Q: What is the starting design, and how does it sit on its target?

A: It is an 86-residue minibinder against a glycosyltransferase 2-like domain-containing protein from Candidatus Gottesmanbacteria. All structures and binding effects here come from computation, not measurement.

The target sequence is: MTRNPGVSIVVMAYNEEQNLGPTIDGIMREVPKATRNYEIIIVEDGSTDGTLAVAKQYARRNRRIRIVRHRINFGFGTSFKDGVAAAEKKYVIGFPGDNDTSPVSLRQIIGRANDRTVVISYPIDWKQRSLARHIISRSVVILFNLLFGMRLRYYTGQFLCRTGELQRMNLKSKGFAVYAEAKVRFRYMGMKFEEIPFEHIGRKFGTTKAISFRSLLETLETIGILLTDIFFRK

The starting binder is: SDFEEFKRLYRRLKKTGGLDRQARKIMEKIIKAGKDGDLEEALRAHPKDMKEFLKAQGIELIGNDDDDTRADRYFRLLVRMLRRLQ

Backbone model:
Amino acid sequence: MTRNPGVSIVVMAYNEEQNLGPTIDGIMREVPKATRNYEIIIVEDGSTDGTLAVAKQYARRNRRIRIVRHRINFGFGTSFKDGVAAAEKKYVIGFPGDNDTSPVSLRQIIGRANDRTVVISYPIDWKQRSLARHIISRSVVILFNLLFGMRLRYYTGQFLCRTGELQRMNLKSKGFAVYAEAKVRFRYMGMKFEEIPFEHIGRKFGTTKAISFRSLLETLETIGILLTDIFFRK
Amino acid sequence: SDFEEFKRLYRRLKKTGGLDRQARKIMEKIIKAGKDGDLEEALRAHPKDMKEFLKAQGIELIGNDDDDTRADRYFRLLVRMLRRLQ
């Protein structure tokens, strides 16, 4: 295990004016327990509410915090990729700005930082979700495992990896599917995985931006891209 | 390296006409400033021009970084943006 790992935490935010602050507060409370060598990169994705003002307030008060500002909404996948491009620390991890993922879980993932594995997370509190969403989620996982010869518990959870490796990866996916794409590409680069549970804390404001029909279409597109890139462009 | 990828992407976009006039002006200014020198060094020495290119593409970097760190972040964002324009 790496002592005091350098970690860039990429926080994607779109219309999260009430949730972004608490998210950053949680990071600043918990992450120092695992490492003092960290930065926060807020990707402000062209919000129409006060999200940018909140981000600027935090960046002014803490030199660890930087903002990648999008003039318009480019989407989660682009936001993640742009935040990773701006990352300077040895390891990188995405973390949603919606105050729904436990910062304790983030600390635990960071505490496992190492050069041999990609540290990935899977949820343990699935019973708080509708049965339909659970079945769809499990079906997607099974599909990825079968198609790509993998045995992961979850594909779209947070993960921590070497920054340079992710920066050099030509990720093509949109939305949360970018997380699944990265994991499949790491597998075919010969990387191994360490799976760690994560918990939700429940967002206090607004509705959860959950899996939608559009999100499923984006996932299918990613599968097509990966099948082509991995099995047919040799 | 990021620099080799930048060179490849720029040549491809230039050949295909994938850069608008403003983007071409900014990039040619940087390349001209790197005459006889390392193009990577020229790019890193011109963070203002990289900033203007990114801003034209709708991206800003805000925060307190030293000049070298800021130039590094701009360069990586620029390379990522060139990928997206393809």

Binder G58, E60 and I62, in and beside a short strand, form backbone hydrogen bonds with target R71, R69 and I67. The binder's fourth helix lays R73, R76, L77, R80 and R84 along the target surface from T78 to E88.

Q: Binder Q57, in the third helix, only grazes target F74. Does the Q57->F mutant bind more tightly or more loosely than the starting design, our baseline?

A: More loosely, by prediction. F57 finds no lasting partner, and binder R73 loses its salt bridge to target E39. The ring apparently gains nothing from having target F74 nearby.

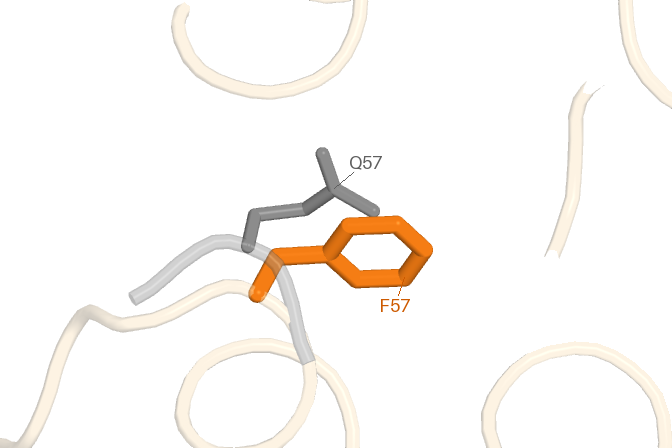
Q57->F, with no target residue near enough to draw; close-ups show old side chains in gray, new ones in orange and target residues in blue. The close-ups each come from a single predicted structure, whose polar contacts are dashed; some don't hold up in repeat predictions, and the text doesn't count them.

Q: Binder loop residue G58 pairs with the backbone of target R71, and helical R84 rests on target T78. What happens with G58->T and R84->K together?

A: Predicted binding deteriorates sharply, and no reliable pose emerges. The loop may need backbone angles that glycine adopts more easily than threonine, but either replacement could be responsible.

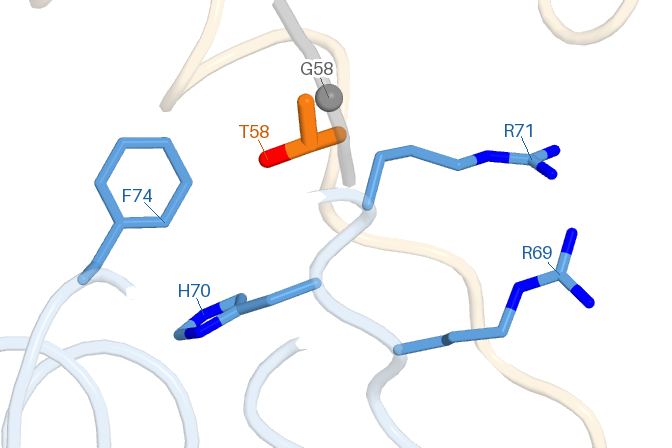
G58->T near target R69, H70, R71 and F74.

Q: Binder L77, in the fourth helix, lies against target D82 and A85. Would L77->W be a step backward?

A: Yes, modelled binding worsens. W77 reaches target V68 and A86 as well, but binder R73 loses its links to target E39, R66 and the A86 backbone. The bulky ring may gain contact at its neighbor's expense.

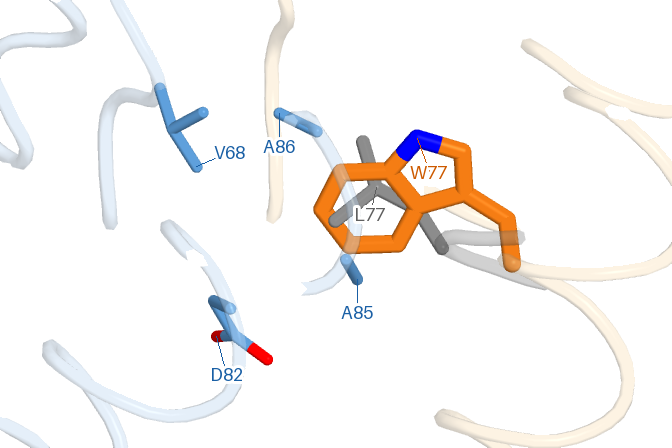
L77->W with target V68, D82, A85 and A86.

Q: On the same helix, binder D72 sits near target E88, which is also negative. Would binding be better or worse after D72->R?

A: Much better, in the prediction. R72 lies against target E88 and forms a salt bridge with it, while binder N64 gains a backbone hydrogen bond to target R66. Turning repulsion into attraction likely explains the gain. This mutant becomes the baseline.

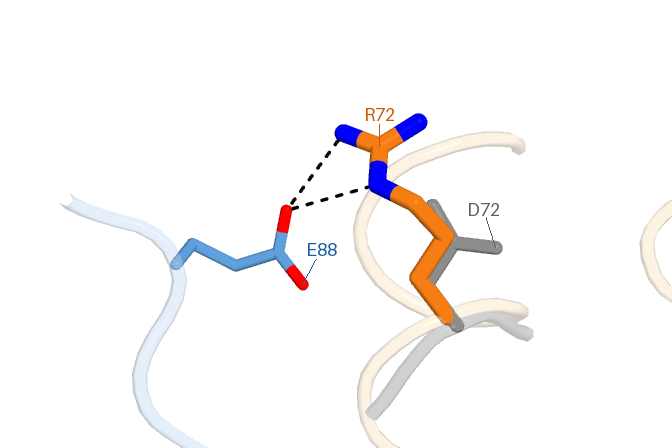
D72->R beside target E88.

Q: Binder I62 pairs with the backbone of target I67 and leans on target I67 and R69. Binder R73 forms a salt bridge with target E39 and hydrogen-bonds to the target's A86 backbone. Is the mutant with I62->K and R73->N worse than the baseline?

A: Yes, it is predicted to be far worse, with no dependable placement. Lysine puts a positive charge near target R69, and asparagine lacks arginine's reach and charge. Either or both could matter.

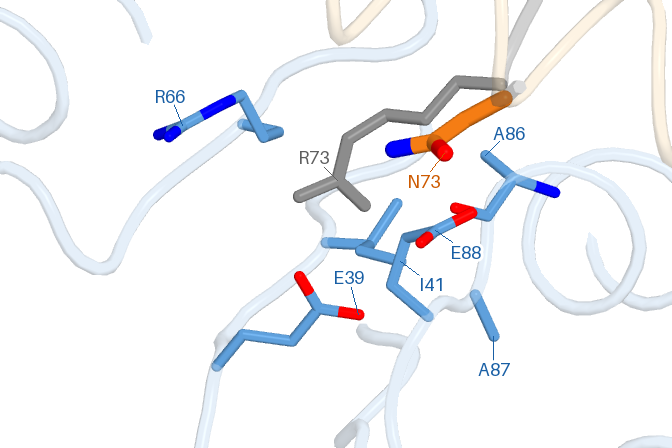
R73->N overlaid on the earlier pose, with target E39, R66, A86 and E88.

Q: Binder R73 also touches target A86 and E88 and sits near the like-charged target R66. Does R73->I alone tighten or loosen binding?

A: Neither; computed binding is about the same. I73 nestles against target R66, A86 and E88. Nonpolar contact and relief from repulsion may offset the lost salt bridge and hydrogen bond. The baseline keeps R73.

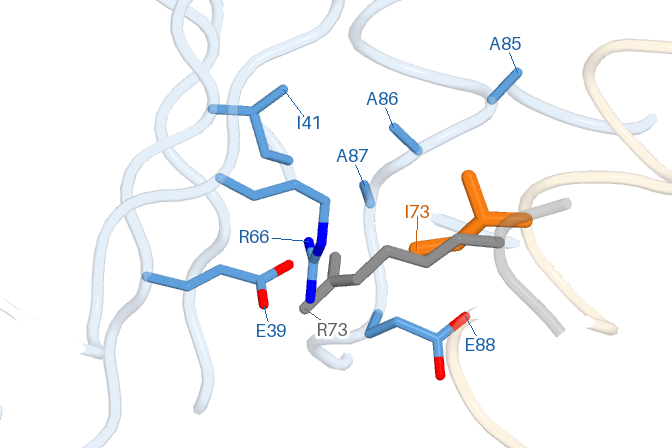
R73->I among target E39, R66, A86 and E88.

Q: In the binder's strand, E60 has both a backbone hydrogen bond and a salt bridge with target R69. What does E60->L do to binding?

A: It is expected to stay level. L60 keeps the backbone bond and lies along target R69, so packing seems able to stand in for the salt bridge. E60 stays.

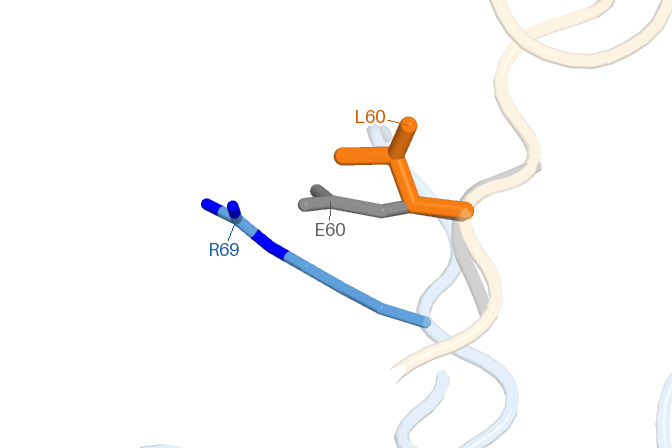
E60->L beside target R69.

Q: Binder loop residue D65 has a salt bridge to target R66, and R73 has one to target E39. Would D65->Q with R73->Y be a step backward?

A: Yes, a large one in the model. Q65 still touches target R66, while Y73 meets target V68, A85 and A86 and hydrogen-bonds to the target's D82 backbone. Both salt bridges vanish, which may outweigh these contacts, though neither replacement can be singled out.

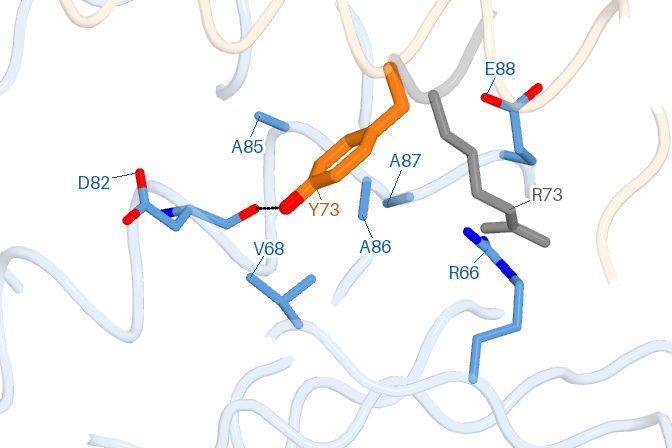
R73->Y with target R66, V68, D82, A85 and A86.

Q: Binder I59, in the strand, presses against target H70 and F74. Better or worse after I59->D?

A: Far worse, by prediction, and the complex has no convincing pose. Aspartate probably pays heavily for shedding water in this partly nonpolar spot, and target D82 nearby may repel it.

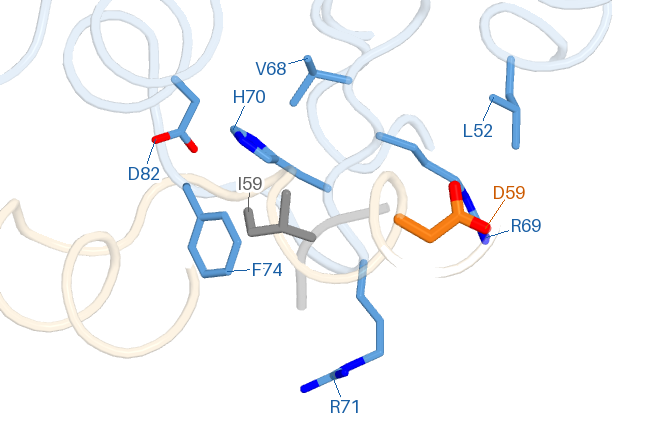
I59->D overlaid on the earlier pose, with target V68, H70, F74 and D82.

Q: In the baseline, binder L77 rests on target D82. Is the L77->A mutant worse at binding?

A: Yes, much worse in the calculation. A77 makes no consistent target contact, and binder N64 and D65 lose their hold on target R66. Alanine likely leaves a gap where leucine supported the helix.

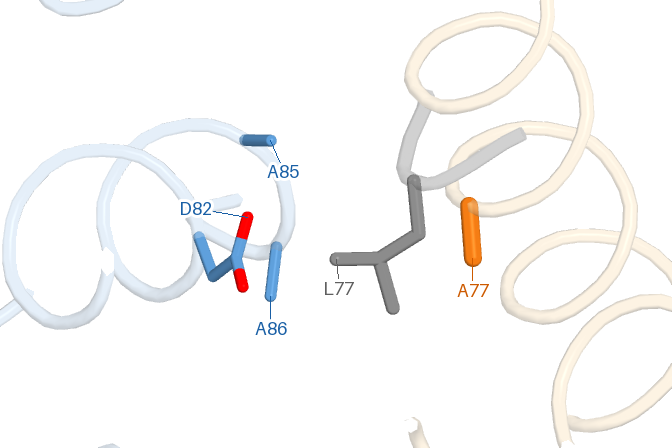
L77->A near target D82, A85 and A86.

Q: Binder T69, also in the fourth helix, touches target E88. With T69->S, and L77->N at the position facing target D82, is binding tighter or looser?

A: Looser, as modelled. S69 only brushes target E88, and N77 touches target A85 instead of D82. Both replacements give up nonpolar surface, a plausible cost, but their shares are unknown.

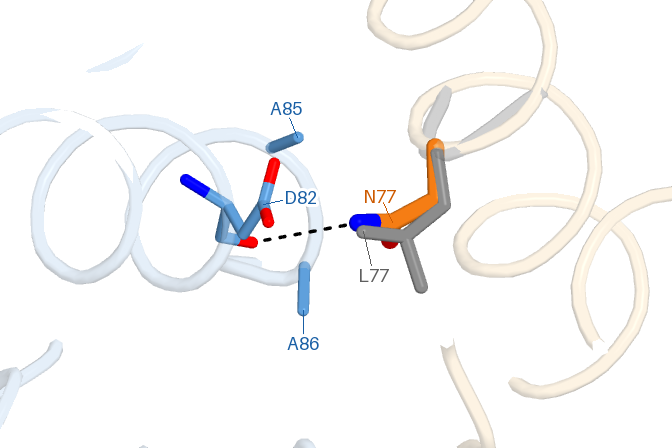
L77->N near target D82, A85 and A86.

Q: Binder L61, in the strand, makes only glancing contact with target I67 and V68. What happens with L61->N?

A: Predicted binding deteriorates greatly. N61 makes the same faint contacts, but binder I62 stops packing against target I67, and binder D65 against target R66. Leucine may hold the strand in position, a role its own target contacts would not reveal.

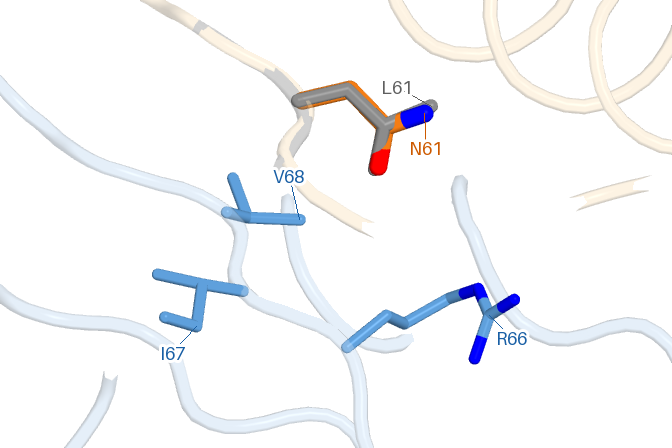
L61->N with target R66, I67 and V68.

Q: Would I59->V, at the binder position against target H70 and F74, be a step backward?

A: No, it is a predicted step forward. V59 lightly touches target V68, R69, H70 and D82, contacts that do not explain the gain. Unlike aspartate, valine remains nonpolar and suits a strand, and its smaller size may fit more easily. I59->V joins D72->R in the baseline.

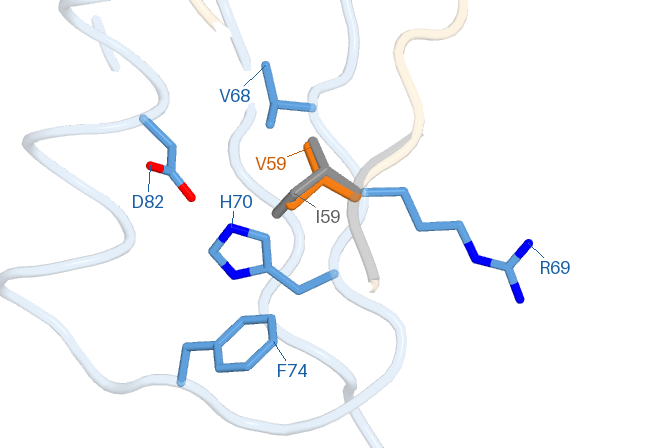
I59->V among target V68, R69, H70, F74 and D82.

Q: Binder R73 still links to target E39 and the A86 backbone. On this baseline, would binding be better or worse after R73->I?

A: Worse, the prediction says. I73 again touches target R66, A86 and E88, and again binder N64 loses its bond to target R66 and binder R72 its packing on target E88. These contacts do not show why a previously even trade now costs something, but a tolerated replacement evidently need not transfer between backgrounds.

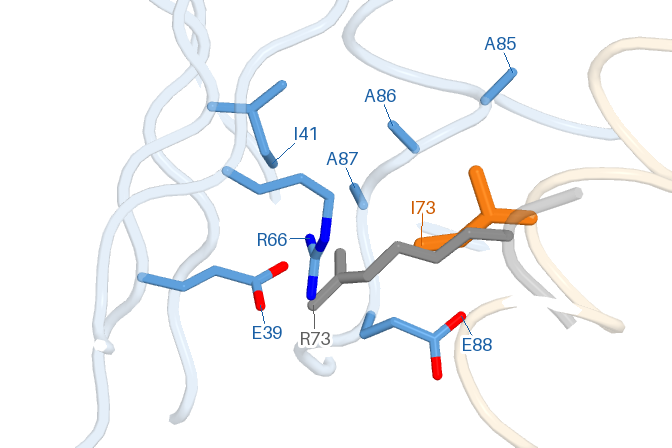
R73->I in the V59 binder, with target E39, R66, A86 and E88.

Q: Binder E60 pairs with target R69 through backbone and charge. Is the E60->R mutant worse than the baseline?

A: Yes, far worse as computed. The pose shifts, R60 has no stable target contact, and binder I62 comes off target R69. Since leucine was tolerated, repulsion between the arginines is a likelier cause than the missing salt bridge.

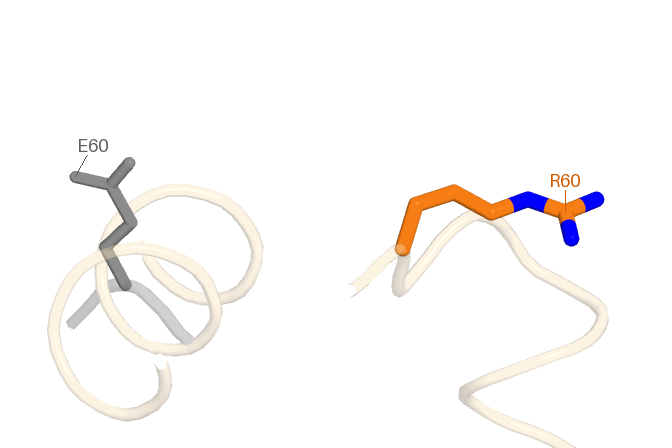
E60->R, with no target residue near enough to draw.

Q: Binder R76, in the fourth helix, hydrogen-bonds to the backbone of target A85 and A87 and forms a salt bridge with target E88. Does R76->V bind more tightly or more loosely?

A: Much more loosely, in the model. V76 touches target A85 and Q167 but can make none of those polar bonds. Arginine probably suits the exposed carbonyls and nearby acid at the end of this target helix.

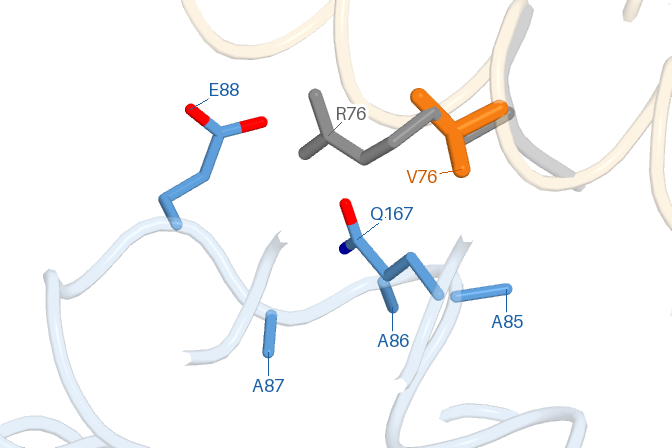
R76->V with target A85, A87, E88 and Q167.

Q: Binder P47, in the third helix, has no regular target contact. Binder R80 touches target A85, forms a salt bridge with target D82 and lies against the like-charged target K81. What happens with P47->L and R80->Q?

A: Predicted binding improves. L47 remains away from the target, Q80 rests on target K81, and binder K55 gains a backbone hydrogen bond to target R71. Glutamine may ease repulsion, and removing proline may steady the helix, but their effects cannot be separated. Both are carried forward.

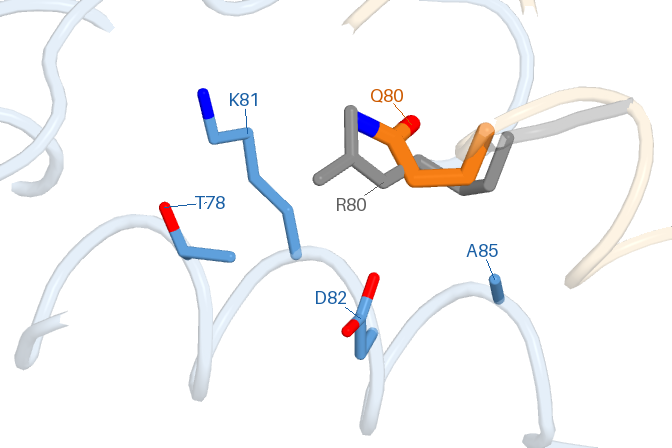
R80->Q with target T78, K81, D82 and A85.

Q: Which design is best overall?

A: The one carrying P47->L, I59->V, D72->R and R80->Q. It is predicted to bind far better than the start, with a confidently modelled interface.

Its sequence is: SDFEEFKRLYRRLKKTGGLDRQARKIMEKIIKAGKDGDLEEALRAHLKDMKEFLKAQGVELIGNDDDDTRARRYFRLLVQMLRRLQ

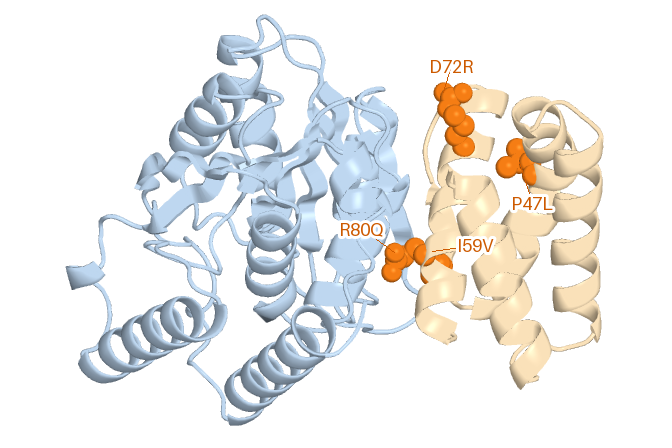
The final complex, with the target pale blue, the binder pale orange and side chains that differ from the start as orange spheres.

Q: What does this target want from a binder?

A: The predictions favor backbone pairing with target I67, R69 and R71, supported by nonpolar binder residues: valine over isoleucine at 59, and leucine at 61. Binder position 60 accepts glutamate or leucine. G58, I62 and D65 seem worth keeping, though each was changed only alongside another residue.

On the binder's fourth helix, they favor arginine at 72 and 76 facing target E88, arginine at 73 reaching target E39, and medium-sized leucine at 77. Neutral glutamine at 80, beside target K81, is favored in combination with L47.

They argue against like charges facing target E88 or R69, aspartate at binder position 59, asparagine at 61, phenylalanine at 57, a short nonpolar side chain at 76, and either a very small or a very bulky one at 77.